Mutating a nanobody against an Acidobacteriota cupin domain protein

The target was a Cupin 2 conserved barrel domain-containing protein from Acidobacteriota: MDALGKVWLLTVGDKQQLTSMGRRVTQIGPLPVKPGEDYTAQYRESIMRPGAVSRTHLHSGPEVFYTETGETCLETPSGMQVSRKGHDVVVPEGEPMELTATGPDNRTGLVLVLHSSSKPHTTLVADWHSSGLCKKQK

The starting nanobody, numbered sequentially rather than by an antibody scheme, was: EVQLQASGGGLVQAGGSLRLSCAASRSISGFNYMGWYRQAPGKQRELVASIDSRGSKYYPDSVKGRFAISRDNAENTVYLQMNSLKPEDTAVYYCNTQAGDGKRFWGQGTQVTVSS

Here is the predicted structure of the unmutated complex.
């Protein structure tokens, strides 16, 4: 995968013991998937300018955030968490989320979504709104 | 450092009601979030209700209109009223919170069994 000016090897395995063929950057898991469900993996580059806010959305499977630079604040109905280098984040299936790029630098990273192969990758959510935990002046 | 104690589970017939309680070991007035998850055998834990510090509530479609979350800051307790229960609601129910400093805490589960 060519992203963030680098070449990445991205693998998804349940019980696979992987032999490194380069420098391991991170390992995230176990991912909360349903046994017997078919999943489609979608990888993408994520670049957010300071102050960018995502639309409120959810996925039909877990979403995984790896952050290379900067930070993003994630708010879900279960509160907030911050993703930055060294602090990878997993959002479970079906939880709506809103992302805010916080701090002065671009947030750059990789995103993996394992979505149900029989369902949409992303669903926009109208019936949940963030409480502004990522936008609070503290 | 926050202890959560869930109670109120039990056996109930389909169409019946139960009220779950989650008591916190200290004040909940400053928490970012309080909520309920459930986990059935062989399934992933899923969110079923949440309430934020402003009292805004969220429910997934599977329980919307049947479940109601509320909180009592004076008693440091969060409630889940479950109405029109279905066999599919059979699970272990867990309460969860995020304190204002971002730390997360889980209660022990309470079993809910809905018979046909």
């Amino acid at each position: 995968m060519d992203a963030l000016g680098k070449v990445w090897l991205l693998t998804v395995g349940d019980k696979q013991q992987l032999t490194s063929m380069g420098r391991r950057v991170t390992q995230i898991g176990p991912l909360p998937v349903k046994p017997g469900e078919d999943y489609t993996a979608q990888y993408r580059e994520s670049i957010m300018r300071p102050g960018a806010v995502s639309r409120t959305h959810l996925h039909s499977g877990p979403e995984v955030f790896y952050t290379e630079t900067g930070e993003t604040c994630l708010e879900t109905p279960s509160g907030m968490q911050v993703s930055r280098k060294g602090h990878d984040v997993v959002v479970p299936e079906g939880e709506p989320m809103e992302l805010t790029a916080t701090g002065p630098d671009n947030r750059t990273g990789l995103v993996l979504v394992l979505h149900s192969s029989s369902k949409p990758h992303t669903t926009l959510v109208a019936d949940w709104h963030s409480s502004g935990l990522c936008k609070k002046q503290k | 450092e926050v202890q959560l104690q869930a109670s109120g589970g039990g056996l109930v017939q389909a169409g019946g009601s139960l009220r779950l309680s989650c008591a916190a070991s200290r004040s909940i007035s400053g928490f970012n979030y309080m909520g309920w998850y459930r986990q059935a055998p062989g399934k992933q834990r899923e969110l079923v209700a949440s309430i934020d510090s402003r009292g805004s509530k969220y429910y997934p479609d599977s329980v919307k209109g049947r479940f109601a979350i509320s909180r009592d800051n004076a008693e440091n307790t969060v409630y889940l009223q479950m109405n029109s229960l279905k066999p599919e609601d059979t699970a272990v129910y867990y309460c969860n919170t995020q304190a204002g400093d971002g730390k997360r805490f889980w209660g022990q589960g309470t079993q809910v069994t809905v018979s046909s």

Every structure and binding effect here came from a prediction model, so treat them as informed guesses rather than measurements.

Mutant 1. With the starting nanobody as the template, this mutant combined Y to R at position 33 (CDR1) with Q to L at position 98 (CDR3). Y33 had rested against the target's P77 and G79, while Q98 touched target G79 and hydrogen bonded to the backbone of M80. The pair was predicted to destabilize the complex severely, and no reliable binding mode emerged. A flexible, charged arginine may be a poor substitute for a ring lying against proline and glycine, but leucine also gave up a hydrogen bond, so neither could be blamed alone.

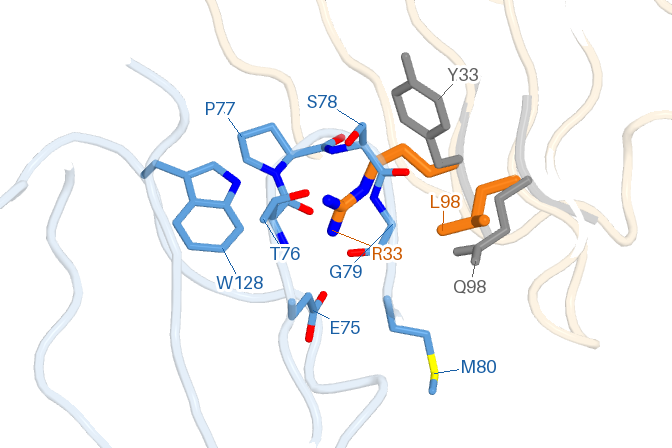
Y to R at position 33 and Q to L at position 98, overlaid on the template's pose near target P77, G79 and M80, with old side chains gray, new ones orange and target residues blue. Only one of the repeated predictions is pictured each time, with dashes for its possible hydrogen bonds; some don't hold up in repeat predictions, and the text doesn't count them.

Mutant 2. The mutation was S to D at position 53, a CDR2 site with no consistent target contact. It was predicted to destabilize the complex greatly, leaving the model unsure where the nanobody sat. The contacts did not explain this, though the added negative charge may have been unwelcome.

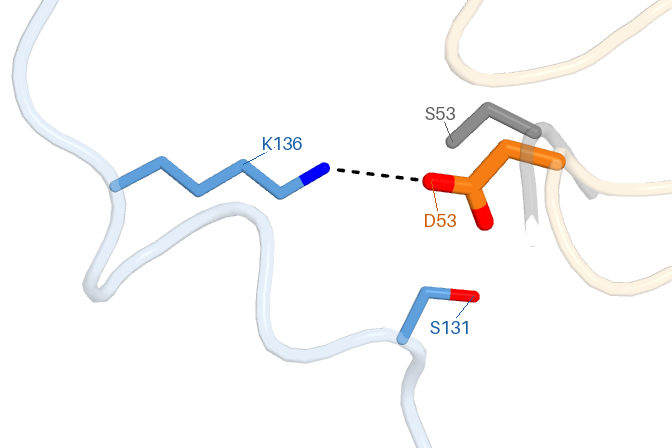
S to D at position 53, with target S131 and K136.

Mutant 3. Y to F at position 33 removed the hydroxyl from the ring lying on target P77 and G79, and S to A at position 53 removed another from a residue with no regular partner. Together they were predicted to destabilize the complex. F33 sat against target S78 instead, A53 stayed out of contact, and the nanobody's framework L47 picked up target E95. The shifted ring could have been the cost, but the mutations were not separated.

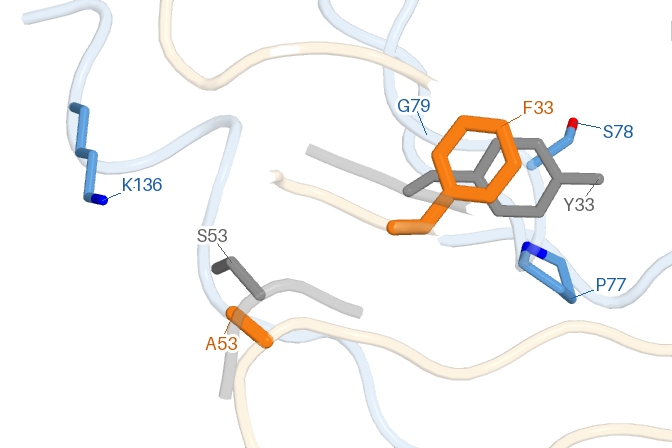
Y to F at position 33 and S to A at position 53, with target P77, S78, G79 and K136.

Mutant 4. Next came Y to L at position 58 in CDR2, where the tyrosine had contacted the target's P77, P96 and W128. The prediction was a strongly destabilized complex with no dependable docking arrangement. Aromatic faces stack well on proline rings, and a shorter, branched leucine probably could not cover the same surface.

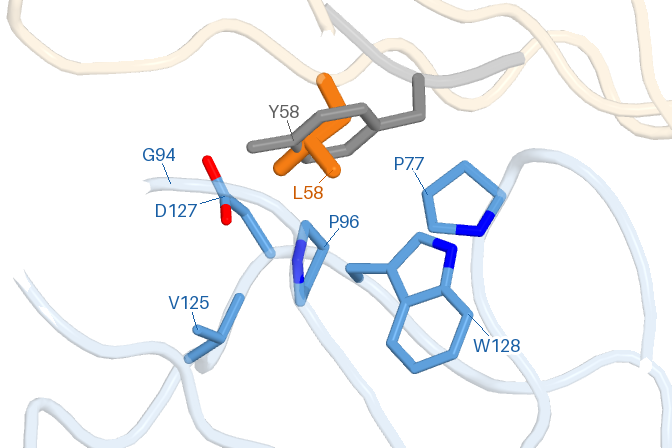
Y to L at position 58, with target P77, P96 and W128.

Mutant 5. Both tyrosines were replaced, by Y to E at position 33 and Y to W at position 58. The first had touched target P77 and G79, the second P77, P96 and W128. This was predicted to destabilize the complex heavily, and the model could not settle on a placement. Glutamate is costly to bury and tryptophan may have been too bulky, so either could have been responsible.

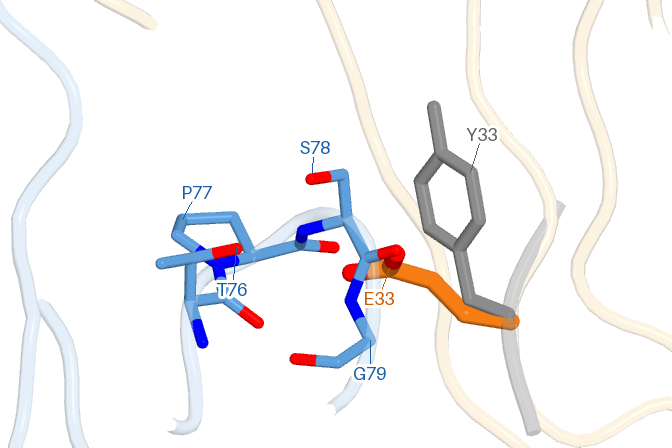
Y to E at position 33, overlaid on the template's pose beside target T76, P77, S78 and G79.

Mutant 6. This one paired G to S at position 30, a CDR1 site without a steady partner, with Q to F at position 98, where glutamine had touched target G79 and bonded to the M80 backbone. The combination was predicted to stabilize the complex, and it became the template. S30 still made no lasting contact, but F98 lay against target G79, M80 and L133. Elsewhere on the nanobody, Y33 gained packing and a backbone hydrogen bond with target S131, and L47 reached target E95. A nonpolar side chain plausibly suited the methionine and leucine better than an amide, although S30 might have contributed through loop shape.

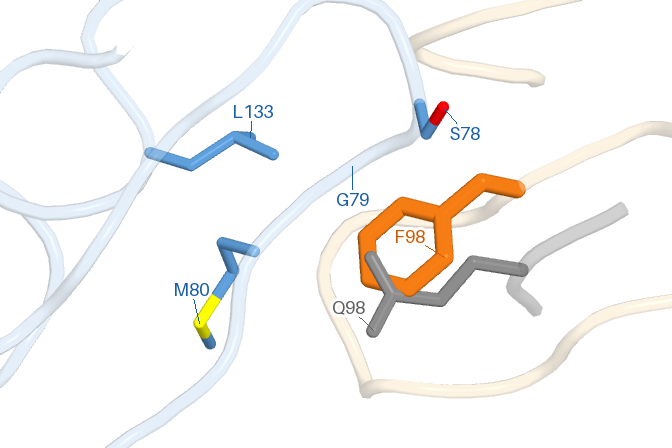
Q to F at position 98, with target G79, M80 and L133.

Mutant 7. Two CDR2 mutations went in, S to W at position 50 and D to N at position 52. S50 had nestled against target P77 and hydrogen bonded to its backbone, whereas D52 only grazed target S131. A large destabilization of the complex was predicted, with the nanobody docked differently. W50 now touched target P96 and V125 and bonded to the G94 backbone, and N52 bonded to target D127. The indole probably did not fit the serine's space, and the new contacts apparently did not make up for the original arrangement.

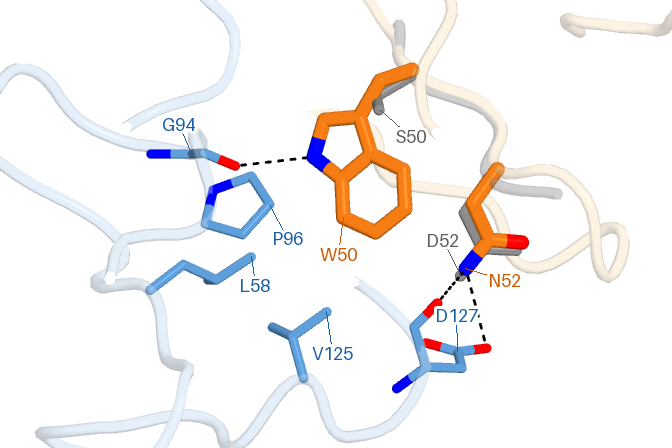
S to W at position 50 and D to N at position 52, with the template overlaid on the mutant's pose near target G94, P96, V125 and D127.

Mutant 8. D to N at position 52 was then made alone, replacing the aspartate that brushed target S131. It was predicted to stabilize the complex and joined the template, which implicated tryptophan in the previous result. N52 hydrogen bonded to the backbone of target H129. The nanobody's N32 gained a hydrogen bond and packing with target S131, and its Y33 reached target W128. Meanwhile, framework residues Y37, Q44 and L47 lost their contacts with target S78, P32 and E95, respectively. Asparagine keeps aspartate's size but is neutral and can donate hydrogen bonds, which likely suited this stretch of backbone.

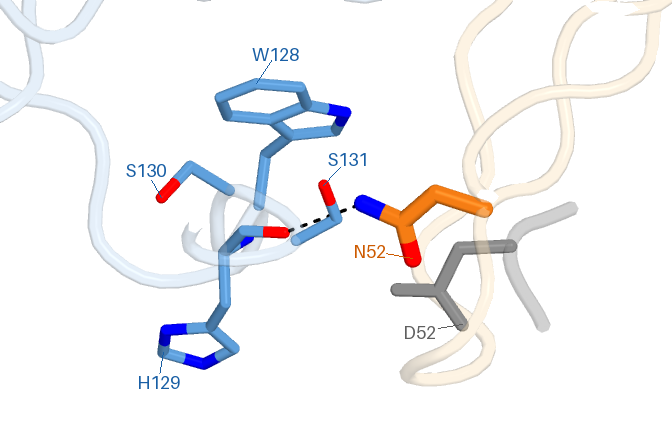
D to N at position 52, with target W128, H129, S130 and S131.

Mutant 9. The mutation was S to Y at position 50, at the serine that touched target P77 and bonded to its backbone. The complex was predicted to be sharply destabilized, and no trustworthy pose was found. As with tryptophan, there was probably too little room for a ring.

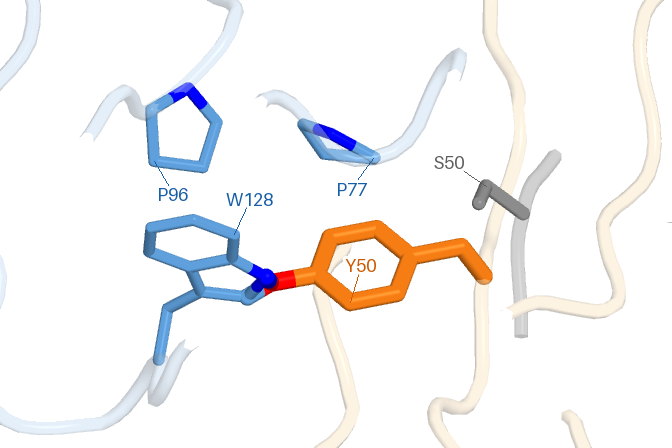
S to Y at position 50, with target P77, P96 and W128.

Mutant 10. N to A at position 32 came with F to V at position 98. N32 had bonded to target S131 and touched both it and L133, while F98 covered target G79, M80 and L133. Predicted stability was essentially unchanged, so the template was kept. A32 retained the L133 contact, V98 only skimmed target S78, G79 and L133, and the nanobody's S53 formed a hydrogen bond to target S131. That bond may have stood in for the one N32 had made.

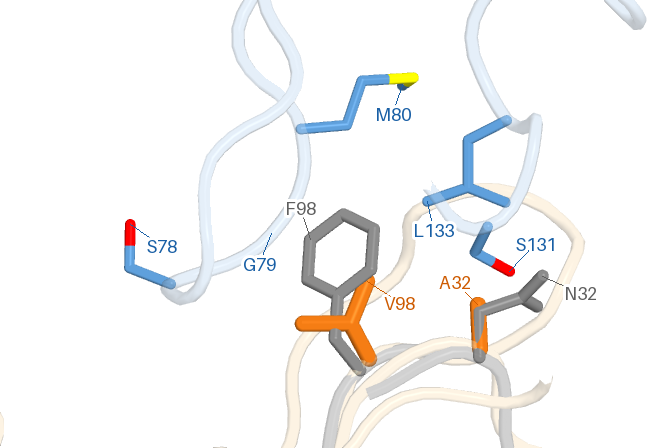
N to A at position 32 and F to V at position 98, with target G79, M80, S131 and L133.

Mutant 11. This mutant carried R to T at position 54 and S to H at position 56, both in CDR2. R54 had bonded to the target's S130 backbone and leaned on S131, and S56 had bonded to the H129 backbone and leaned on W128. The two were predicted to destabilize the complex. Neither new residue held a steady contact, and the nanobody's N32 and Y33 let go of target S131 and W128, respectively. Its Y33 gained a bond to target S131, and Y37 and Q44 regained their earlier partners. The grip on target residues 128 to 131 seemed to loosen, though each mutation's share was unclear.

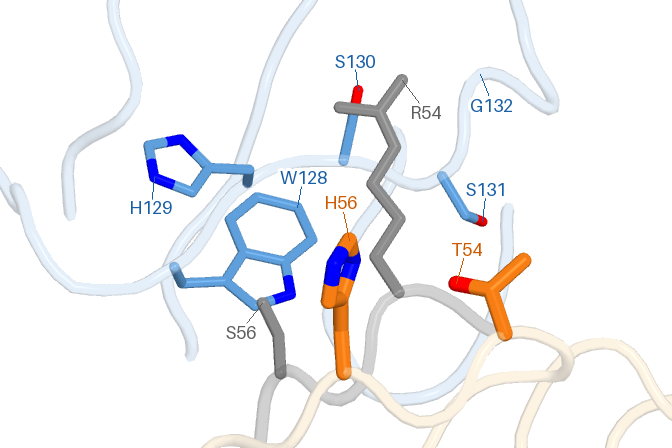
R to T at position 54 and S to H at position 56, with target W128, H129, S130 and S131.

Mutant 12. Y to Q at position 58 replaced a ring that, in this template, touched target P77, E95 and P96. The model predicted major destabilization of the complex and gave no convincing pose. Since polar glutamine and nonpolar leucine had both fared badly, the tyrosine's broad, flat shape was probably what mattered.

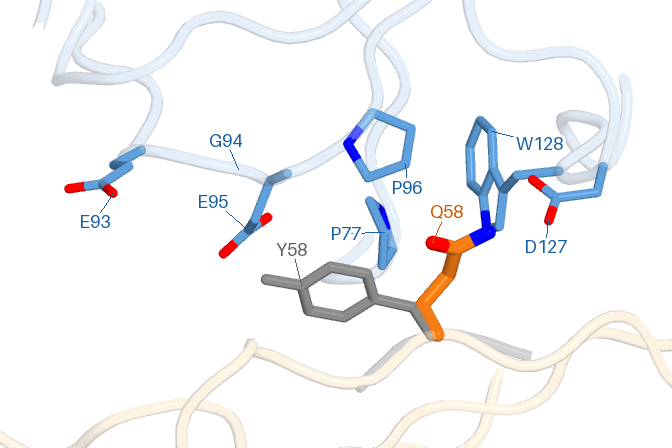
Y to Q at position 58, overlaid on the template's pose near target P77, E95, P96 and W128.

Mutant 13. F to V at position 98 was made by itself, shrinking the side chain that lay on target G79, M80 and L133. It was predicted neither to stabilize nor to destabilize the complex appreciably, and phenylalanine stayed. V98 again made only glancing contact with target S78, G79 and L133. The ring's extra packing therefore appeared dispensable here, which cautions against crediting that packing for mutant 6.

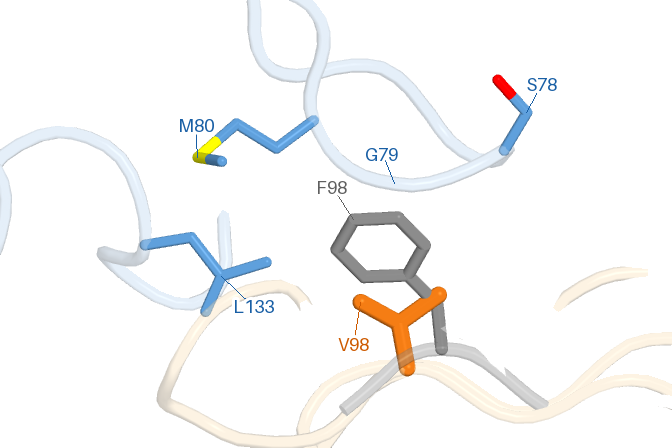
F to V at position 98, with target S78, G79, M80 and L133.

Mutant 14. Y to S at position 33 was combined with N to Q at position 52. By now Y33 hydrogen bonded to target E75 and the S131 backbone, and touched P77, G79, W128, S131 and L133. N52 bonded to the target's H129 backbone. The mutations were predicted to destabilize the complex drastically, with the nanobody's position left uncertain. Serine could hardly span so much surface, though glutamine's extra length might also have misplaced the amide.

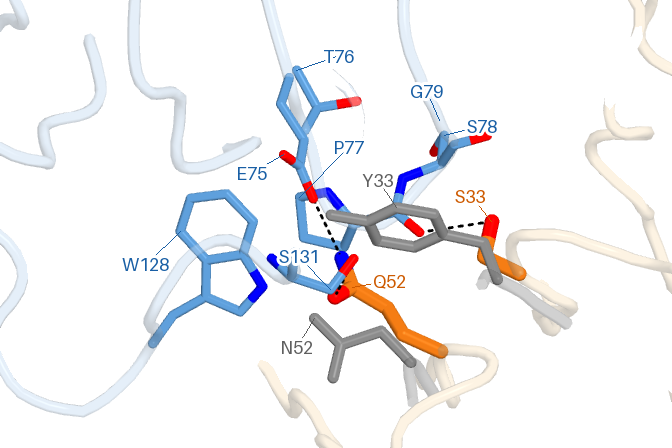
Y to S at position 33 and N to Q at position 52, with target E75, P77, G79, W128 and S131.

Mutant 15. The CDR2 mutations were S to H at position 53 and K to V at position 57, where the old residues lightly touched target S131 and W128, respectively. The complex was predicted to be about as stable as before, and neither was adopted. H53 packed against and bonded to target S131, while V57 remained marginal. The nanobody's D61 also came close to target E93, and repulsion between those acids may have offset any gain.

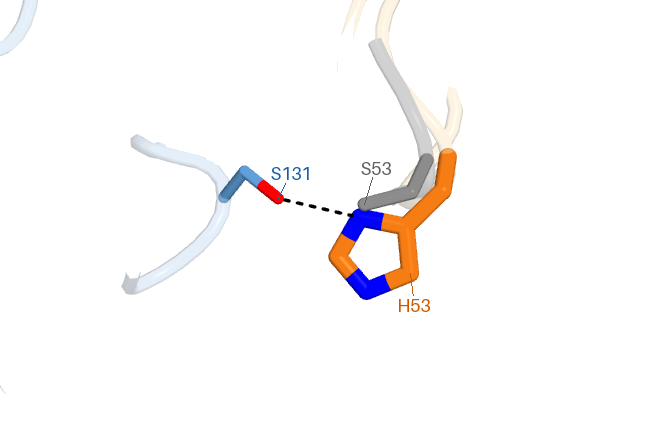
S to H at position 53, with target S131.

Mutant 16. S to G at position 50 removed the side chain that sat against target P77, and F to I at position 98 replaced the ring on target G79, M80 and L133. The pair was predicted to destabilize the complex substantially. G50 scarcely reached P77, and I98 kept only G79. The nanobody's Y33 lost its bond to target E75 while gaining the P77 backbone and S78, its N32 lost target S131, and its R54 picked up target H129. Because valine had been tolerated at position 98, glycine was the likelier cause, although it was never tested alone.

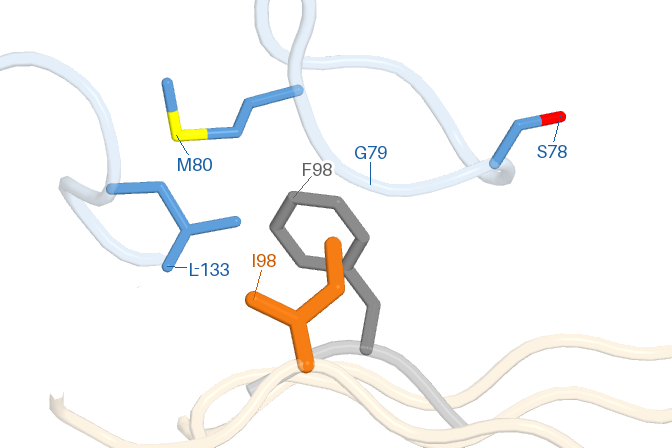
F to I at position 98, with target S78, G79, M80 and L133.

The best design overall was mutant 8, carrying G to S at position 30, D to N at position 52 and Q to F at position 98. Its interface was modelled with confidence, and its complex was predicted to be far more stable than the starting one.

Its sequence was: EVQLQASGGGLVQAGGSLRLSCAASRSISSFNYMGWYRQAPGKQRELVASINSRGSKYYPDSVKGRFAISRDNAENTVYLQMNSLKPEDTAVYYCNTFAGDGKRFWGQGTQVTVSS

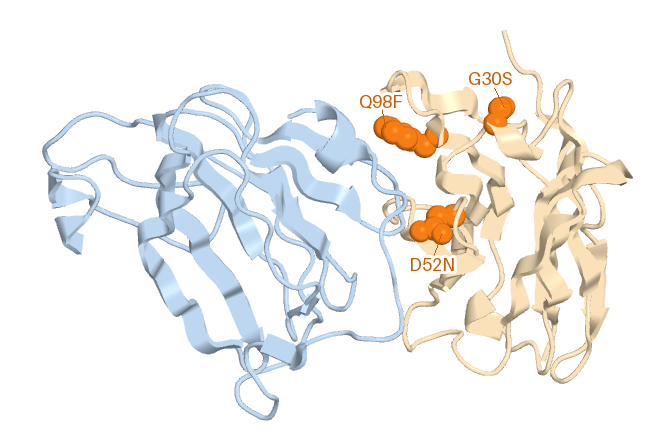
The final complex, with the target pale blue, the nanobody pale orange and side chains that differ from the start shown as orange spheres.

Overall, the predictions favored a binder that held both the target's P77 to M80 segment and its W128 to L133 loop. On the nanobody, they favored tyrosine at position 33 to bridge those stretches and bond to target E75, although that residue was only ever changed alongside another. They also favored tyrosine at position 58 against target P77 and P96, and a small serine at position 50 bonding to the P77 backbone. Neutral asparagine at position 52, with R54 and S56, supplied hydrogen bonds to the target's H129 and S130 backbone. At position 98, nonpolar phenylalanine and valine did about equally well.

The changes to avoid, on these predictions, were bulky rings at position 50, leucine or glutamine at position 58, and aspartate at position 52 or 53. On the weaker evidence of paired mutations, the same went for glycine at position 50, charged or small residues at position 33, and replacing R54 and S56 together.